The target is a MerR family transcriptional regulator from Actinomycetes, possibly a single domain of it.

Target sequence: MPDKVSTPGERSPWEDRSIPFYTIGQVSELLGLTPAALRRMEAEDVVAPERSEGGQRRYSRDEVELLRQAKELADEGITLPGVRKVLELRRQVDRLEDEIAMLREEQSETDT

Starting nanobody, numbered sequentially along the chain: QVQLQESGGGLVQAGGSLRLSCAASGSNIKYWFAGWYRQAPGKQREFVAISFAEGTIYAGSVKGRFTISRDNAKNTVYLQMNSLEPEDTAVYYCNVSNPRGNYWGQGTQVTVSA

Backbone model:
């Protein structure tokens, strides 16, 4: 029995933005941040990447996007605790917007 | 609705070059992940190159030969493929993604003859 039937865009870990994948070196390359800066952001709870079985940090696409935002805020002079708070609030807004969309879909199905 | 259209594929002899294009419509992709992936017949899709923010990363098998780039004015992502080898033969897919969606093109065939 085939494990998956796939089209481009539906099968790979590249398609789920929450799956840890990028190494600290790759994130450093993508964002122009040193590994030391990335570790400081982790120590300040801006992101909490998972570890591979060898202990190496693995970042998801969502985490890389959060780090990009963190870099922009830090470049504006915001301290890392402030950066963490801004990013936390942005995530809360995103969750609420998703919840509103779900409630609207449920109401549409009920009202017909 | 984000739509992606790849172009630039074709038949080329080993050592040759091709430039793939991925034109996006429906939204500005300047701040998104953009990448190229490829799939040879009977094989799993593999990562080729990714561009995000200020940087790029490449699969080891293409590093030094392929270059991903963007033209934000045209909302387009490119893959310049140099020093092509027969093992580069595959369907090449463009991918872009942001926090709300992950979008793929339909693919463009690249065939490298010996």
């Amino acid at each position: 029995m085939p494990d998956k039937v796939s089209t481009p865009g539906e099968r790979s870990p590249w398609e789920d933005r929450s799956i840890p994948f990028y190494t600290i070196g790759q994130v450093s390359e993508l964002l122009g941040l040193t590994p030391a800066a990335l570790r400081r952001m982790e120590a300040e709870d801006v992101v909490a990447p998972e570890r591979s079985e060898g202990g190496q940090r693995r970042y998801s696409r969502d985490e890389v996007e959060l780090l990009r935002q963190a870099k922009e805020l830090a470049d504006e002079g915001i301290t890392l605790p402030g950066v963490r708070k801004v990013l936390e609030l942005r995530r809360q807004v995103d969750r609420l917007e998703d919840e509103i969309a779900m409630l609207r879909e449920e109401q549409s199905e009920t009202d017909t | 609705q984000v739509q992606l259209q790849e172009s630039g594929g074709g038949l080329v002899q080993a050592g040759g070059s091709l430039r793939l294009s991925c034109a996006a419509s429906g939204s500005n992709i300047k701040y998104w992940f953009a990448g190229w992936y490829r799939q040879a017949p009977g094989k799993q899709r593999e990562f080729v190159a990714i561009s995000f923010a200020e940087g790029t990363i490449y699969a080891g098998s293409v590093k030094g030969r392929f270059t991903i780039s963007r033209d934000n004015a045209k909302n387009t992502v490119y893959l310049q493929m140099n020093s092509l080898e027969p093992e580069d033969t595959a369907v090449y897919y463009c991918n872009v993604s942001n926090p709300r969606g992950n979008y793929w093109g339909q693919g463009t065939q690249v065939t490298v003859s010996a």

The structures and binding effects here, however plausible, are computed rather than measured.

## Round 1: Ser97Asp

Binder Ser97, in CDR3, hydrogen-bonds to target Arg61. A quick pass on Ser97Asp predicts that it helps binding, so it enters the running best. Asp97 forms salt bridges with both Arg17 and Arg61 of the target. A negative charge likely suits these two positive side chains better than a neutral hydroxyl does.

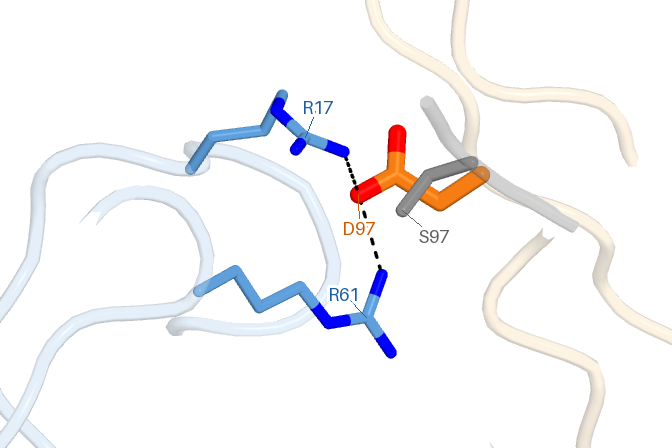
Ser97Asp beside target Arg17 and Arg61, with the old side chain gray, the new one orange and target residues blue. Each close-up shows one of several predicted models, with close polar atoms joined by dashes; the text counts only contacts that most of the models share.

## Round 2: Asp97Gly

Asp97Gly removes the binder side chain that bridges target Arg17 and Arg61. The variant's predicted binding falls far below the running best's. No reliable pose emerges, probably because glycine offers the arginines no charge and may also loosen CDR3.

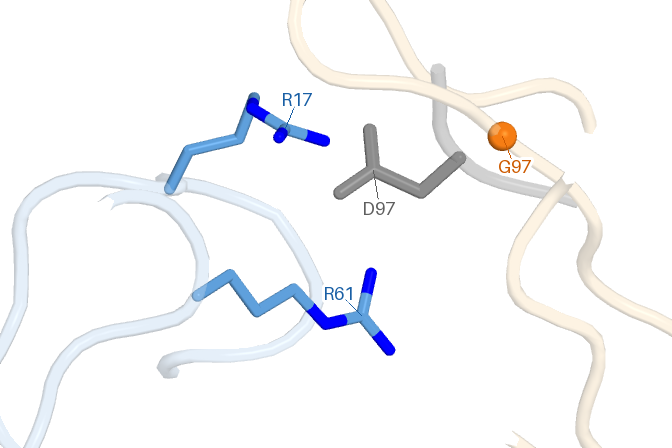
Asp97Gly laid onto the earlier design's pose, with target Arg17 and Arg61.

## Round 3: Trp32Phe

Binder Trp32, in CDR1, has no consistent contact with the target. By the model's reckoning, the Trp32Phe variant is a stronger binder, and it becomes the running best. Phe32 makes no consistent contact either, so the interface does not explain the gain. The smaller ring might help the binder's own loops settle.

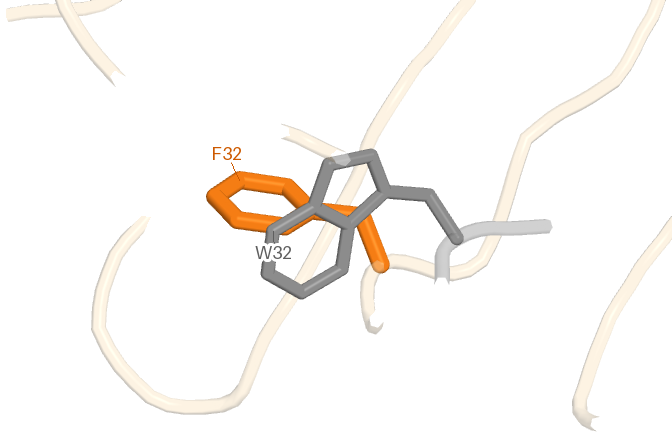
Trp32Phe, with no target residue close enough to draw.

## Round 4: Asp97Leu and Pro99Ile

In the binder's CDR3, Asp97 pairs with target Arg17 and Arg61, while Pro99 rests against Arg17. Together, Asp97Leu and Pro99Ile seem in the model to hurt binding badly. The variant cannot be placed with confidence. Losing the charge is a likely cause, as in round 2, though losing proline's rigidity could contribute.

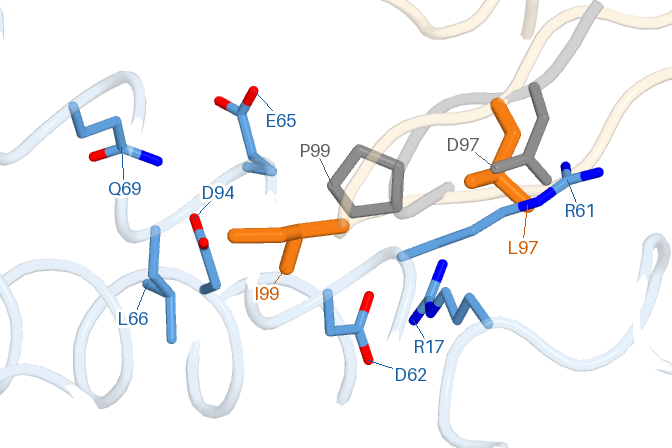
Asp97Leu and Pro99Ile, with target residues including Arg17, Arg61 and Glu65.

## Round 5: Thr56Lys and Ile57Ser

In CDR2, binder Thr56 only grazes target Glu29 and Leu30, whereas Ile57 packs against target Tyr22, Gln26 and Leu30. The Thr56Lys, Ile57Ser variant is predicted to underperform the running best. Lys56 stays peripheral, and Ser57 merely brushes target Gln26, Glu29 and Leu30, no longer reaching Tyr22. Lost hydrophobic packing is the likelier cause, but this round cannot separate the two substitutions.

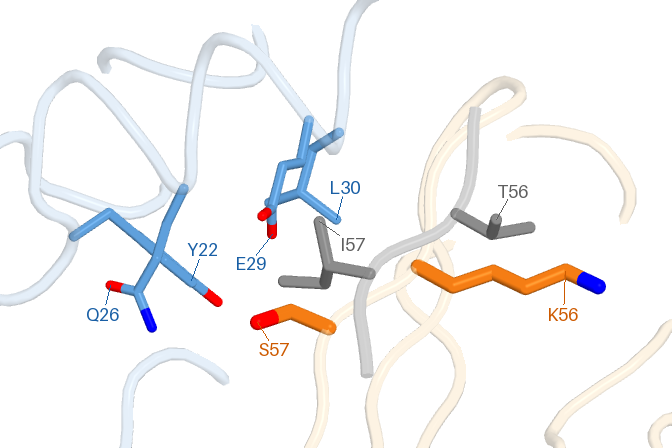
Thr56Lys and Ile57Ser, with target Tyr22, Gln26, Glu29 and Leu30.

## Round 6: Gly55Ala

Binder Gly55, in CDR2, makes a backbone-to-backbone hydrogen bond with target Leu30. The model rates Gly55Ala a far weaker binder than the running best and finds no dependable pose. Since only a methyl group is added, the loop may need a backbone shape that glycine adopts easily, or there may be little room against the target's helix.

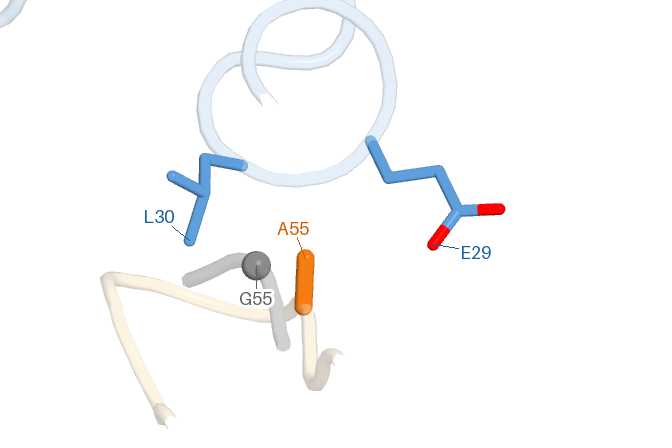
Gly55Ala, with target Glu29 and Leu30.

## Round 7: Tyr31Asn and Phe33Met

In CDR1, binder Tyr31 has no stable target contact, and Phe33 lies against target Arg61 and Val64. A quick pass on Tyr31Asn with Phe33Met predicts improved binding, and both are carried forward.

Asn31 also makes no stable contact, while Met33 packs against target Tyr22 and Arg61. Binder Glu54 gains a backbone-to-backbone hydrogen bond with target Leu30 and packs against target Leu31 and Gly32. Meanwhile, binder Tyr37 loses its hydrogen bond to target Arg61, binder Phe52 leaves target Glu65, and binder Ala53 leaves target Arg68. Flexible methionine may let CDR2 seat differently, but neither substitution can be credited alone.

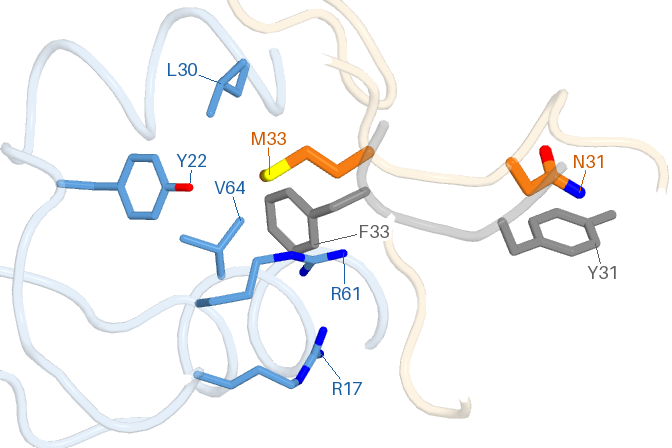
Tyr31Asn and Phe33Met, with target Arg17, Tyr22, Leu30, Arg61 and Val64.

## Round 8: Ile57Val

Ile57Val trims one carbon from the binder side chain that sits on target Tyr22, Gln26 and Leu30. The variant's computed binding trails the running best's. Val57 touches target Gln26, Glu29 and Leu30 but misses Tyr22, and the binder's framework Phe47 loses contact with target Trp14. Hydrophobicity alone appears insufficient here, with isoleucine's extra length needed to reach the tyrosine.

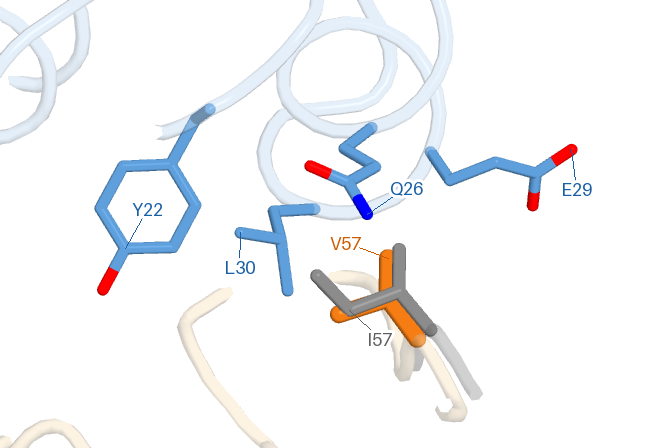
Ile57Val, with target Tyr22, Gln26, Glu29 and Leu30.

## Round 9: Gly55Asn

Gly55Asn puts a polar side chain where the binder's backbone bonds to that of target Leu30. By the model's reckoning, the variant is a much weaker binder than the running best. Asn55 packs against target Glu29 and Leu30 and bonds to the Leu30 backbone, but binder Glu54 loses its hold on target Leu30, Leu31 and Gly32. Asparagine can often mimic glycine's backbone angles, so crowding may be part of the problem.

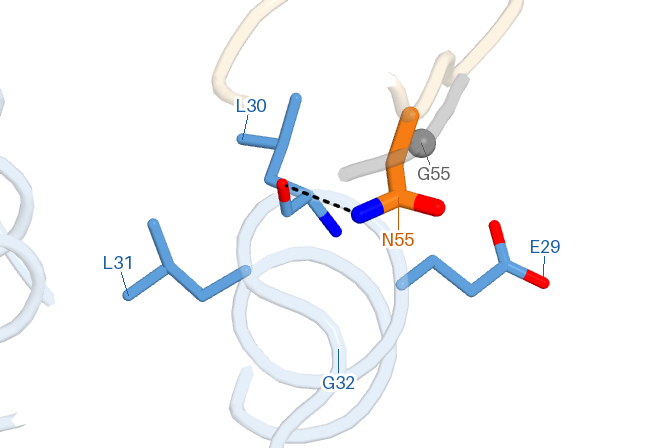
Gly55Asn, with target Glu29, Leu30, Leu31 and Gly32.

## Round 10: Phe52Ile and Ala53Met

In CDR2, binder Phe52 nestles against target Leu31, Val64 and Arg68, and Ala53 skims target Leu30 and Leu31. The pairing of Phe52Ile and Ala53Met seems, in the prediction, to hurt binding severely. Ile52 packs only against target Leu30, Met53 reaches target Arg68, and binder Glu54 loses its contacts with target Leu30 through Gly32. Isoleucine probably cannot fill the space the ring occupied, though the two effects are not separated.

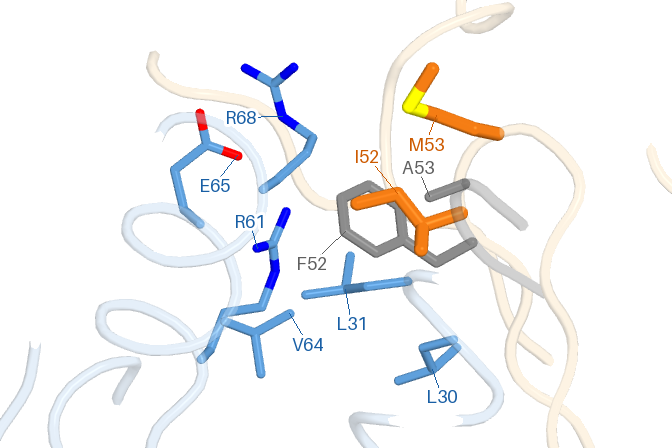
Phe52Ile and Ala53Met, with target residues including Leu30, Leu31, Val64 and Arg68.

## Round 11: Gly55Phe and Asn98Gly

Binder Gly55 bonds to the backbone of target Leu30, and binder Asn98, in CDR3, bonds to target Arg17 through its own backbone. The Gly55Phe, Asn98Gly variant is expected to underperform the running best by a wide margin. It has no convincing pose. Given rounds 6 and 9, the bulky ring could account for this, leaving the effect of Asn98Gly unknown.

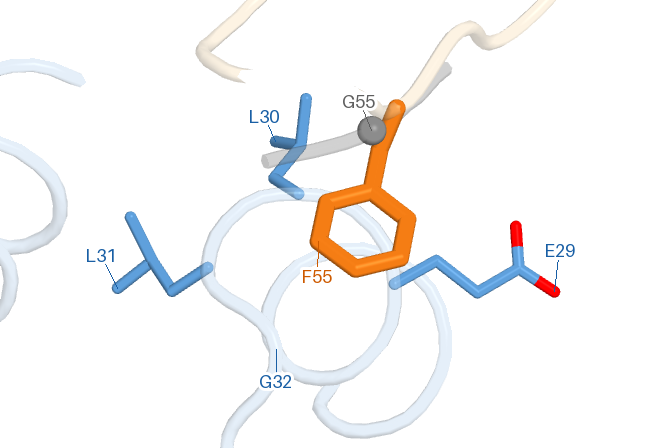
Gly55Phe, with target Glu29, Leu30, Leu31 and Gly32.

## Round 12: Thr56Ile and Asn98Tyr

Binder Thr56 lightly touches target Glu29 and Leu30, and the backbone of binder Asn98 bonds to target Arg17. The model judges the Thr56Ile, Asn98Tyr variant a weaker binder than the running best. Both new residues keep those contacts, but binder Pro99 comes away from target Glu65. A small shift in CDR3 is plausible, although either substitution could be responsible.

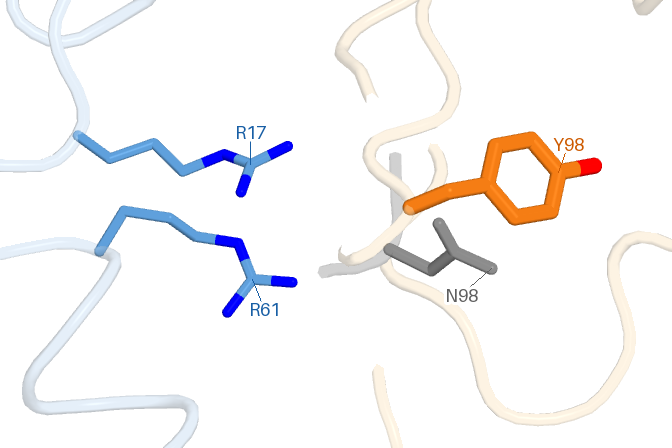
Asn98Tyr, with target Arg17 and Arg61.

## Round 13: Asn98Arg

Asn98Arg changes only the binder residue whose backbone bonds to target Arg17. A quick pass predicts that it hurts binding. The bond survives and binder Ala53 gains contact with target Arg68, but binder Pro99 again loses target Glu65. As tyrosine brought the same loss, a large side chain here may displace CDR3. A positive charge near the target's arginines could add to the cost.

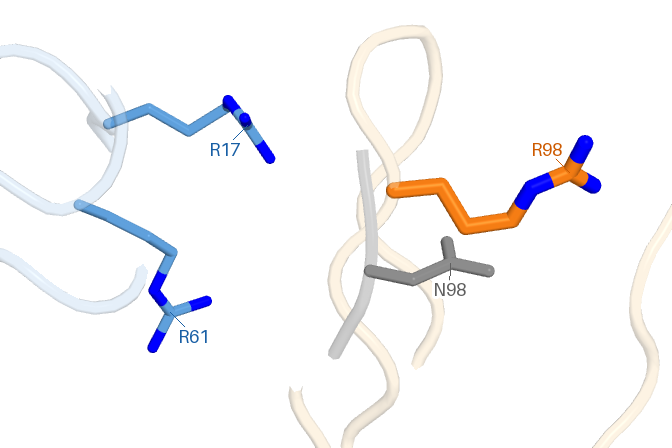
Asn98Arg, with target Arg17 and Arg61.

## Round 14: Gly55Lys

Gly55Lys adds a long, positive side chain at the binder's backbone bond to target Leu30. The variant's modelled binding lags far behind the running best's, and its placement is uncertain. Nearby target Glu29 offers no apparent rescue. Small, polar, aromatic and charged replacements all fare badly, which points to a need for glycine itself.

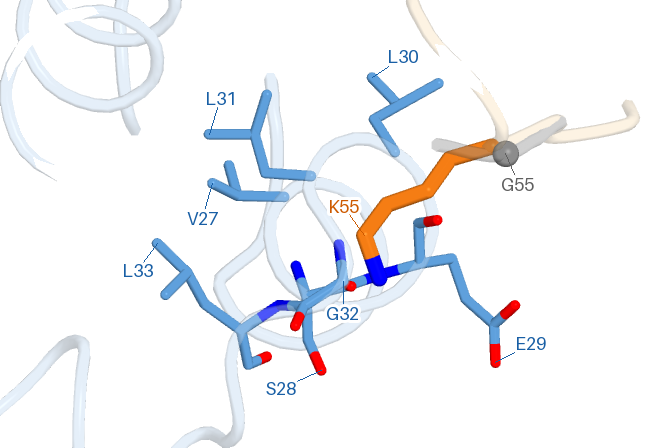
Gly55Lys laid onto the earlier design's pose, with target Val27 through Leu33.

## Round 15: Ala53Leu

Binder Ala53 makes only glancing contact with target Leu30 and Leu31. By the model's reckoning, Ala53Leu is about as good a binder as the running best, which stays unchanged. Leu53 packs against target Arg68, while binder Glu54 gives up its contacts with target Leu30 through Gly32. The gain and loss may cancel. Methionine makes the same trade in round 10, which casts more suspicion on Phe52Ile there.

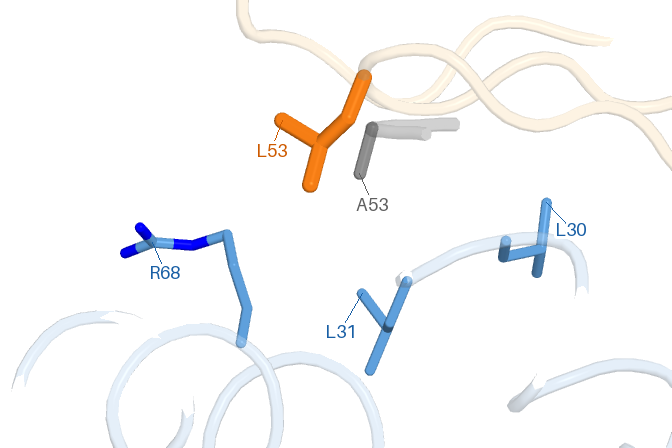
Ala53Leu, with target Leu30, Leu31 and Arg68.

## Round 16: Ile57Ser

Ile57Ser, this time alone, replaces the binder side chain packed against target Tyr22, Gln26 and Leu30. It seems in the model to hurt binding greatly, leaving no trustworthy pose. A small polar residue presumably leaves this patch uncovered. The drop is milder in round 5, but that variant also carries Lys56 and an earlier CDR1, so the reason for the difference is unclear.

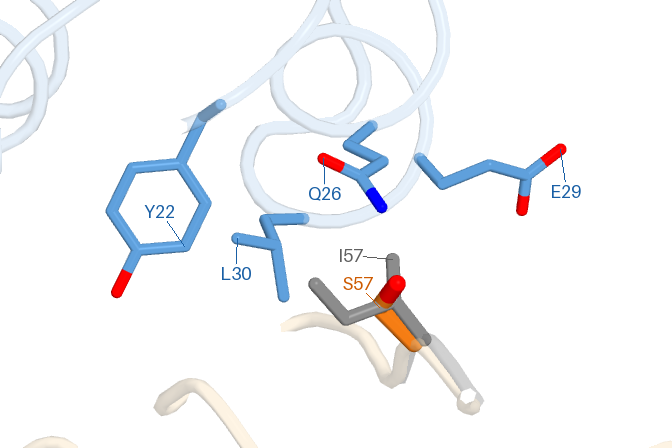
Ile57Ser laid onto the earlier design's pose, with target Tyr22, Gln26, Glu29 and Leu30.

## Round 17: Thr56Leu

Binder Thr56 sits at the fringe of target Glu29 and Leu30. The Thr56Leu variant's predicted binding roughly parallels the running best's, and the substitution is not kept. Leu56 touches the same residues just as lightly, so the added hydrophobic surface probably finds little to pack against.

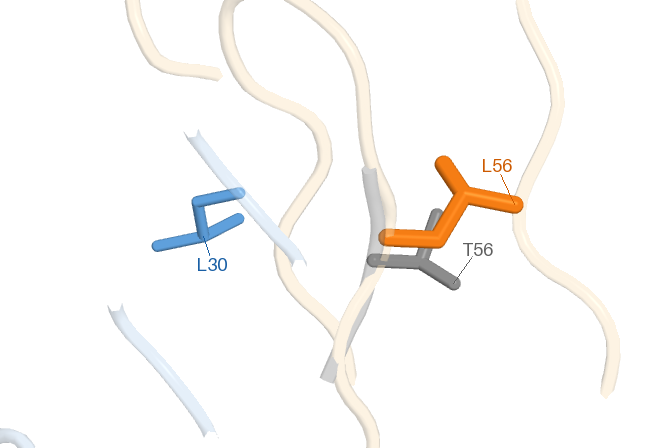
Thr56Leu, with target Leu30.

## Round 18: Asp97Gly

Asp97Gly returns, now with the revised CDR1, at the binder's salt bridges to target Arg17 and Arg61. The model makes this variant a far weaker binder than the running best, again without a credible pose. The CDR1 gains apparently cannot make up for the missing carboxylate.

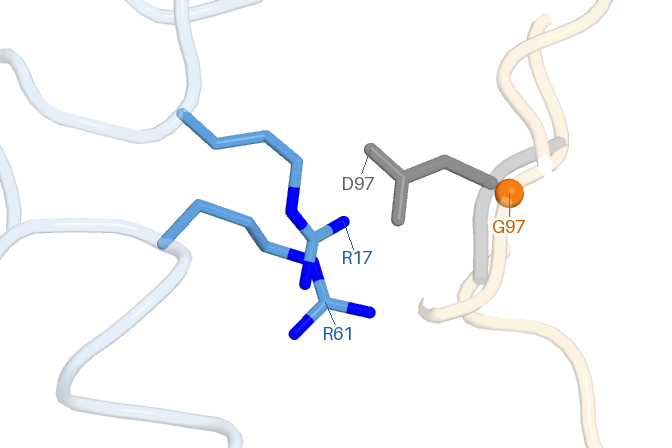
Asp97Gly laid onto the earlier design's pose, with target Arg17 and Arg61.

## The best design

The best design comes from round 7 and carries Tyr31Asn, Trp32Phe, Phe33Met and Ser97Asp. It is predicted to bind far better than the starting nanobody, with a confidently modelled interface.

Final sequence: QVQLQESGGGLVQAGGSLRLSCAASGSNIKNFMAGWYRQAPGKQREFVAISFAEGTIYAGSVKGRFTISRDNAKNTVYLQMNSLEPEDTAVYYCNVDNPRGNYWGQGTQVTVSA

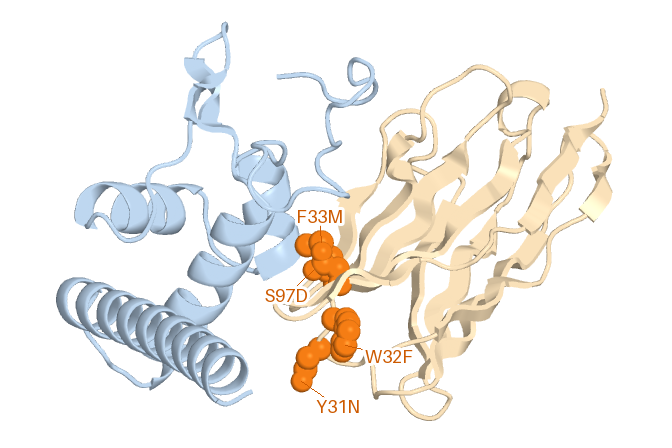
The final complex, with the target pale blue, the binder pale orange and side chains that differ from the start as orange spheres.

## What this target wants

The predictions favor a negative charge at binder position 97, where aspartate bridges target Arg17 and Arg61. In CDR2 they favor glycine at 55 against the backbone of target Leu30, and isoleucine at 57 to span target Tyr22, Gln26 and Leu30. An aromatic ring at 52, against target Leu31, Val64 and Arg68, also looks valuable, though it is never changed alone.

In CDR1, the model prefers Phe32 to tryptophan, and prefers Asn31 with Met33 as a pair, the methionine resting on target Tyr22 and Arg61. The binder's framework residues Tyr37, Phe47 and Trp104 pack against target Trp14, and binder Glu54 forms a salt bridge with target Lys71, but these positions are untested. Binder positions 53 and 56 each accept leucine without predicted gain.

The predictions argue against removing the charge at 97, adding a side chain at 55, shortening 57 or making it polar, and placing arginine, or probably other large residues, at 98.